# Designing an antibody against a DUF551 domain-containing protein

The target, a DUF551 domain-containing protein: MSGWIKVSGTEDVPIGEWLVIMANGKKGFCEVNKTRNGTIAVINGHFYFDLAPVIAYHALPTYEEEINNG

The starting antibody Fv: VH: QVQLVQSGAEVKKPGSSVKVSCRASGGSLDDYLISWVRQAPGQGLEWMGGIIPGVDYIHYAQKFQGRVTITADASTSTAYMELSSLRSEDTAVYYCARYESDFDPKTLEPEEEKDYWGQGTLVTVSS VL: AIRMTQSPSSVSASVGDRVTITCRASQSIDDDLAWYQQKPGKAPKLLIYSASSLQSGVPSRFSGSGSGTDFTLTISSLQPEDFATYYCQQDYSNPLTFGPGTKVDIK

The site centers on the target's Leu19 to Phe29, a stretch of strand and loop that includes Asn24, Lys26 and Lys27. Around it lie Trp4, Lys6, Ile55 and a short helix carrying Asp50. Antibody residues are marked heavy or light and numbered sequentially along each chain; unmarked residues are the target's.

All structures and changes in binding here are predicted, not measured. Each candidate is built on and compared with the working design, the best so far.

1. What happens with heavy Tyr99 to His and light Asn94 to Lys, in the third loop of each chain? The pair is predicted to impair binding. Heavy His99 gives up the tyrosine's packing on Gly25 and Lys26. Light Lys94 keeps the hydrogen bond to Ala23's backbone, but light Tyr92 loses its bond to Asn24. Neither substitution is kept.

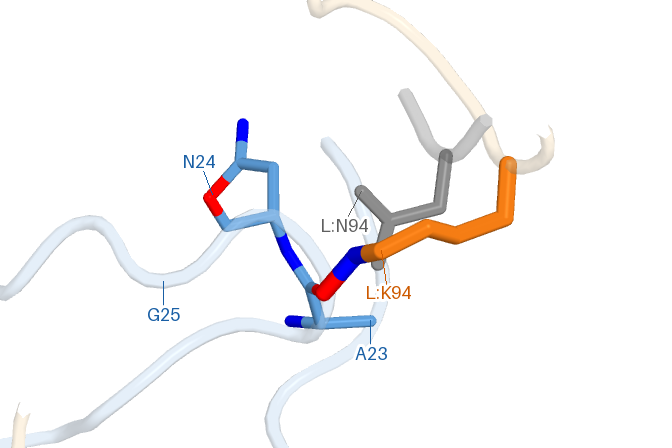
Light Asn94 to Lys near target Ala23, Asn24 and Gly25, with the old side chain gray, the new one orange and the target blue. These views use one predicted model apiece and draw its polar contacts as dashes; some don't hold up in repeat predictions, and the text doesn't count them.

2. What about light Asp32 to Trp, in CDR-L1? This is predicted to be tolerated, with no real gain. A salt bridge to Lys26 gives way to packing on Met22, Lys26 and Tyr48, so the added surface may simply offset the lost charge pair. The working design stays.

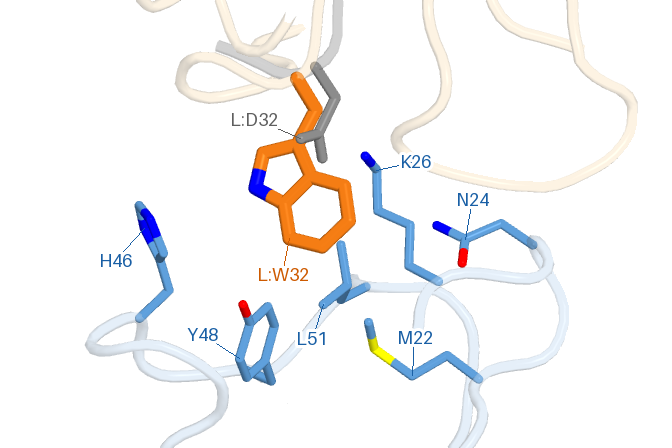
Light Asp32 to Trp beside target Met22, Lys26 and Tyr48.

3. How do heavy Asp56 to Thr, Tyr57 to Trp and Pro105 to Arg fare with light Asp31 to Thr? The set is predicted to be damaging and is dropped. No reliable pose emerges, so the cause is unclear. Threonine cannot reproduce heavy Asp56's salt bridge to Lys6, and tryptophan adds bulk where heavy Tyr57 meets Ala23 and Ile55.

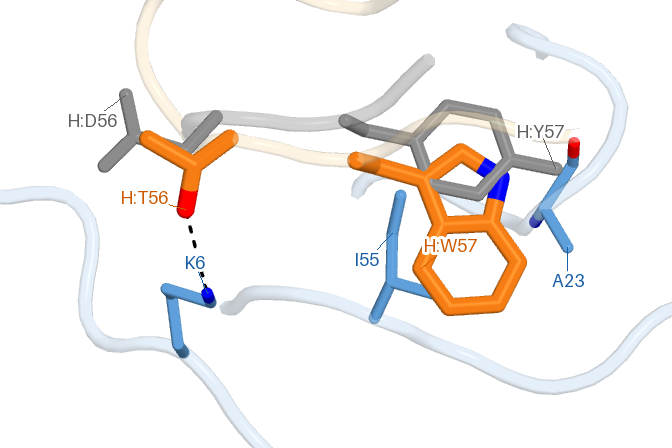
Heavy Tyr57 to Trp and Asp56 to Thr, with target Lys6, Ala23 and Ile55.

4. What comes of heavy Ile52 to Phe, Tyr99 to Asn and Phe103 to Tyr, plus light Asp91 to Leu? Predicted binding is about unchanged, and none is kept. Heavy Phe52, in CDR-H2, reaches beyond Ile21 to Met1 and Gly25. That may balance the losses: heavy Asn99 makes no lasting contact, heavy Tyr103 retains only Leu19, and the salt bridges to Lys26 and Lys27 disappear.

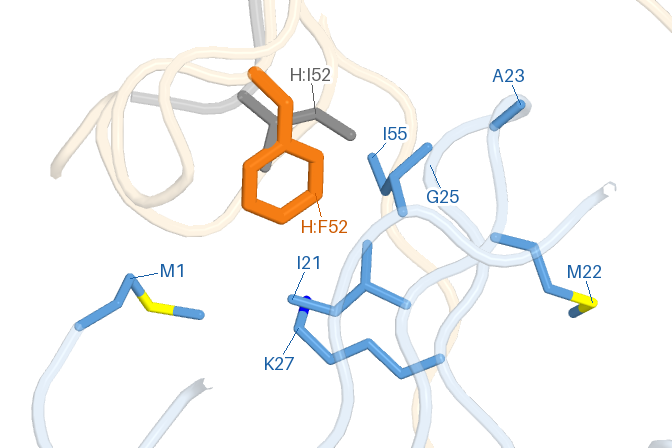
Heavy Ile52 to Phe among target Met1, Ile21 and Gly25.

5. What do light Asp91 to Tyr and Leu96 to Ile do in CDR-L3? They are predicted to impair binding severely and are discarded. The complex cannot be modelled with confidence. Light Asp91 normally bonds to Asn24 and pairs with Lys26, but candidate 4 tolerates losing that charge, so the ring's bulk or the second substitution may be responsible.

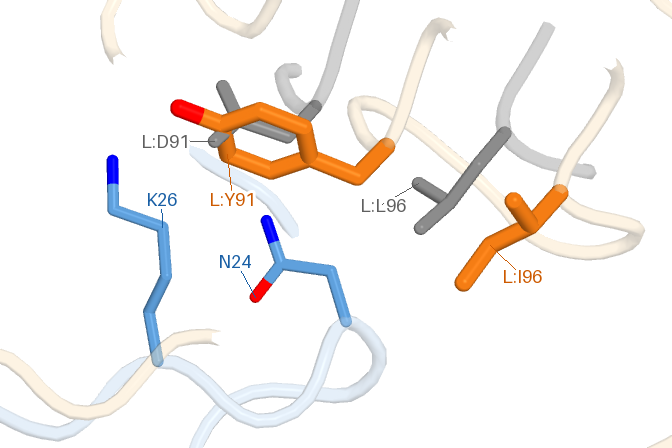
Light Asp91 to Tyr and Leu96 to Ile, with target Asn24 and Lys26.

6. And light Asp32 to Gln with light Tyr92 to Lys? This pair is predicted to improve binding and enters the working design. Light Gln32 holds Lys26 by a hydrogen bond instead of a salt bridge, while light Lys92 preserves the backbone bond to Asn24. A less negative light chain may suit nearby Asp50, though neither substitution can be credited alone.

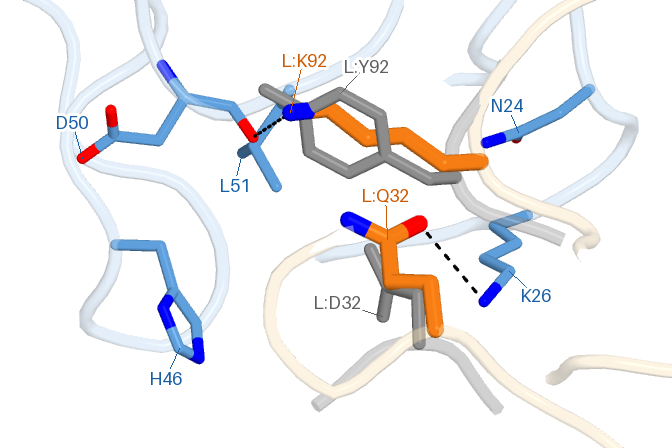
Light Tyr92 to Lys and Asp32 to Gln near target Asn24, Lys26 and Asp50.

7. What follows from heavy Phe103 to Val, in CDR-H3? The substitution is predicted to be advantageous and is carried forward. Valine keeps the packing on Leu19 and Gly28 and trades Phe29 for Lys27. A compact hydrophobic side chain probably sits more comfortably against this strand than a ring does.

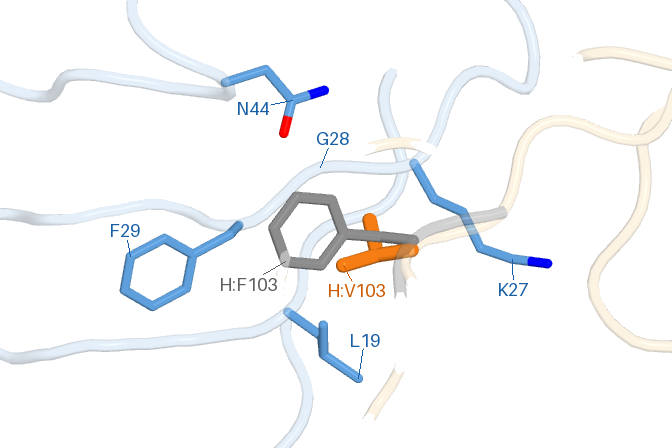
Heavy Phe103 to Val against target Leu19, Lys27, Gly28 and Phe29.

8. How does the design take heavy Val103 to Tyr, Lys106 to Arg and Leu108 to Ile, with light Asp91 to Asn? The combination is predicted to impair binding and is set aside. Heavy Tyr103 adds Phe29 and Asn44, but heavy Ile108 loses Leu60 and heavy Arg106 finds no steady partner. Light Asn91 reduces the Lys26 salt bridge to a hydrogen bond. A wider reach at one position does not guarantee a better interface.

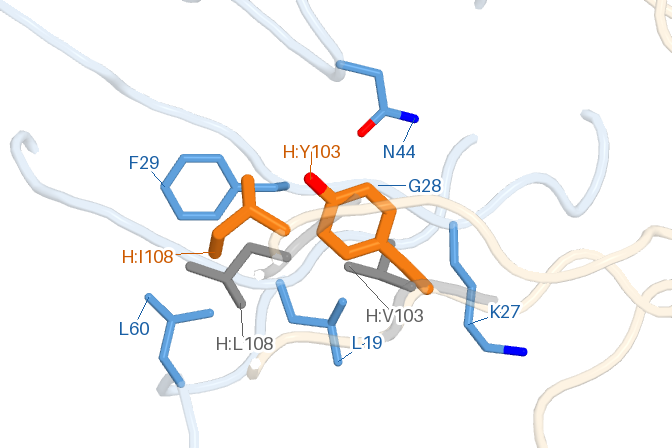
Heavy Val103 to Tyr and Leu108 to Ile, with target Leu19, Phe29, Asn44 and Leu60.

9. What does heavy Gly54 to Arg do in CDR-H2? It is predicted to be tolerated, without benefit, so glycine stays. Where glycine only grazes Ser2, arginine packs on Ser2 and Trp4. Heavy Asp31 meanwhile stops packing on Trp4, which suggests an even exchange.

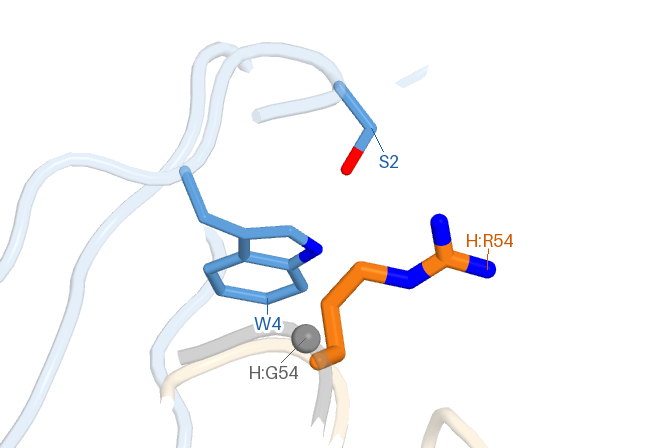
Heavy Gly54 to Arg beside target Ser2 and Trp4.

10. What about heavy Gly54 to Pro, Val103 to Arg and Thr107 to Phe, with light Asn94 to Ser? These are predicted to be highly damaging, and all are dropped. Heavy Arg103 abandons the packing on Leu19 and brings positive charge close to Lys26, a likely repulsion. Light Ser94 loses the bond to Ala23, and heavy Asp56 its salt bridge to Lys6. The new proline and phenylalanine contribute little contact.

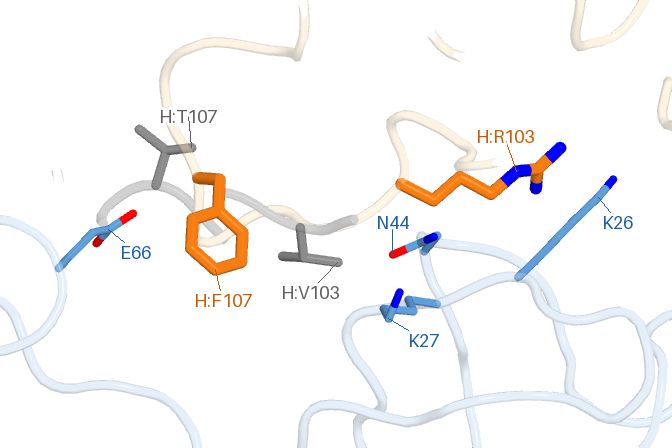
Heavy Val103 to Arg and Thr107 to Phe near target Lys26, Asn44 and Glu66, with the old binder laid onto the new pose.

11. How do heavy Asp31 to Ser, Leu33 to Phe, Tyr57 to Phe and Leu108 to Asn fare? Together they are predicted to impair binding greatly and are not kept. Heavy Ser31, in CDR-H1, retains a backbone bond to Lys27 but loses the salt bridge to it and the packing on Trp4. Polar heavy Asn108 loses Leu60. These losses may outweigh the packing of heavy Phe33 on Asn24 and Gly25, while heavy Phe57 keeps the tyrosine's partners.

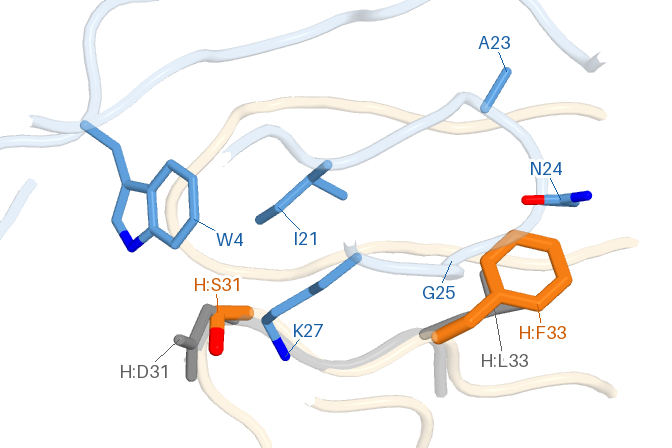
Heavy Asp31 to Ser and Leu33 to Phe, with target Trp4, Asn24, Gly25 and Lys27.

12. What happens with heavy Asp31 to Glu, Gly54 to Leu, Ser101 to Thr and Leu108 to Glu? This set is predicted to be very damaging and is discarded. Heavy Glu31 keeps the Lys27 salt bridge but loses the backbone bond and Trp4, which heavy Leu54 now touches. Heavy Thr101 stays on Lys26 and Lys27. Heavy Glu108 loses Leu60 and places a charge against Phe29, probably a poor match.

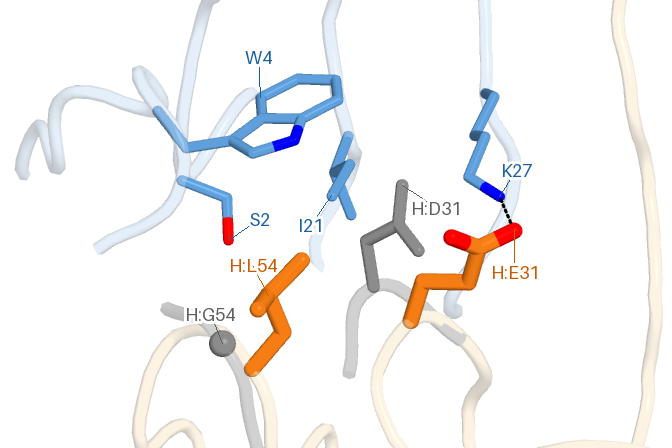
Heavy Asp31 to Glu and Gly54 to Leu near target Trp4 and Lys27.

13. What results from heavy Asp102 to Glu, Pro105 to Glu and Glu111 to Leu, plus light Asp30 to Ser? The group is predicted to improve binding and joins the working design. In CDR-L1, light Ser30 packs on Asp50 where two negative charges previously sat close. Relieved repulsion is a plausible explanation, though it is not tested alone. Heavy Glu102 keeps the Lys27 salt bridge, heavy Glu105 still packs on Pro61, and heavy Leu111 has no steady contact.

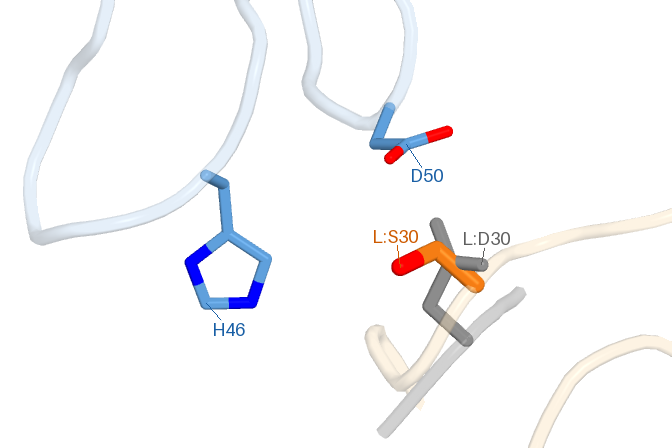
Light Asp30 to Ser beside target His46 and Asp50.

14. What does light Asn94 to Gln change? It is predicted to be tolerated but no better, and is not adopted. The longer amide makes the same hydrogen bond to Ala23's backbone. Light Lys92 loses a backbone bond to Ala52, apparently at little cost.

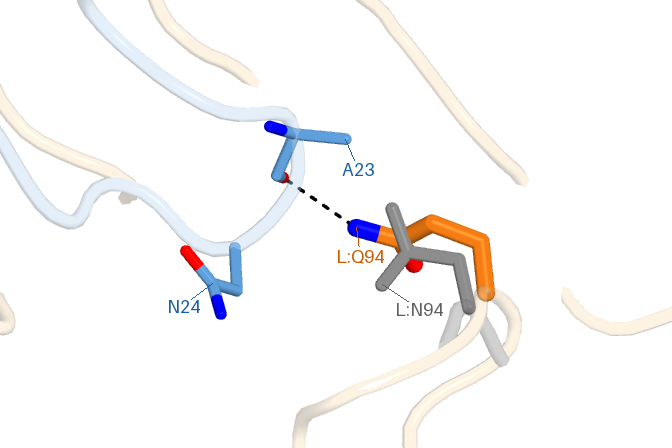
Light Asn94 to Gln next to target Ala23 and Asn24.

15. What about heavy Val55 to Met with heavy Ser101 to Glu? The pair is predicted to be damaging and is left out. Heavy Met55 keeps Trp4 and swaps Ala56 for Ile21 and Ile55, while heavy Glu101 remains against Lys26 and Lys27. Heavy Asp31 trades its hydrogen bond to Trp4 for a salt bridge to Lys27. These contacts do not clearly explain the decline.

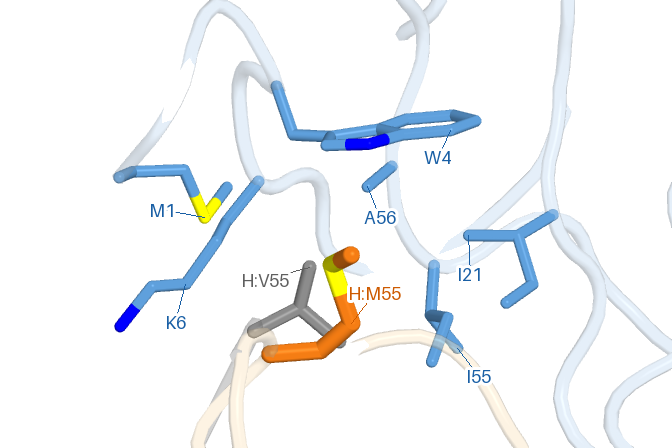
Heavy Val55 to Met among target Trp4, Ile21, Ile55 and Ala56.

The best design is candidate 13, which also carries the substitutions of candidates 6 and 7. It is predicted to bind far better than the starting antibody, with a confidently modelled interface.

Its sequence: VH: QVQLVQSGAEVKKPGSSVKVSCRASGGSLDDYLISWVRQAPGQGLEWMGGIIPGVDYIHYAQKFQGRVTITADASTSTAYMELSSLRSEDTAVYYCARYESEVDEKTLEPLEEKDYWGQGTLVTVSS VL: AIRMTQSPSSVSASVGDRVTITCRASQSISDQLAWYQQKPGKAPKLLIYSASSLQSGVPSRFSGSGSGTDFTLTISSLQPEDFATYYCQQDKSNPLTFGPGTKVDIK

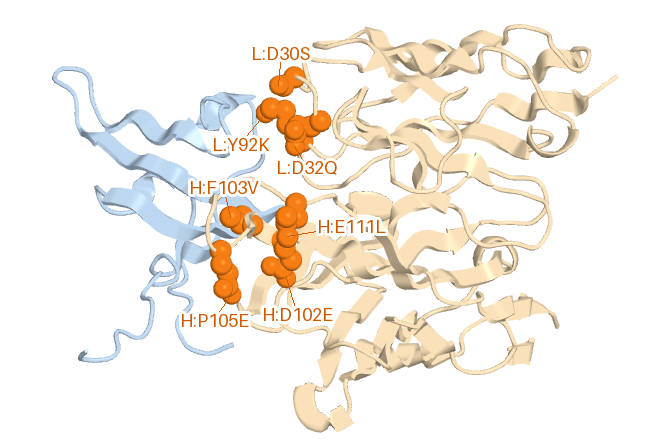
The final complex, with the target pale blue, the binder pale orange and side chains that differ from the start as orange spheres.

So what does this target want? The predictions favor acidic or polar partners for its lysines: heavy Asp56 for Lys6, heavy Glu102 for Lys27, and heavy Glu113, light Asp91 and light Gln32 for Lys26. Heavy Asp31 links Trp4 and Lys27, while an amide at light 94 bonds to Ala23.

They also favor modest hydrophobic side chains: heavy Val103 on Leu19 and Gly28, heavy Leu108 across Phe29 and Leu60, and heavy Val55 on Trp4 and Ala56. Heavy Tyr57 covers Ala23 and Ile55. Near Asp50, the preferred light chain is less acidic, with light Ser30 and Lys92.

The predictions argue against a ring or positive charge at heavy 103, polar residues at heavy 108, replacing heavy Asp31, and an aromatic at light 91. Apart from phenylalanine against valine at heavy 103, these cautions come from combined substitutions, so the blame on any one position remains uncertain.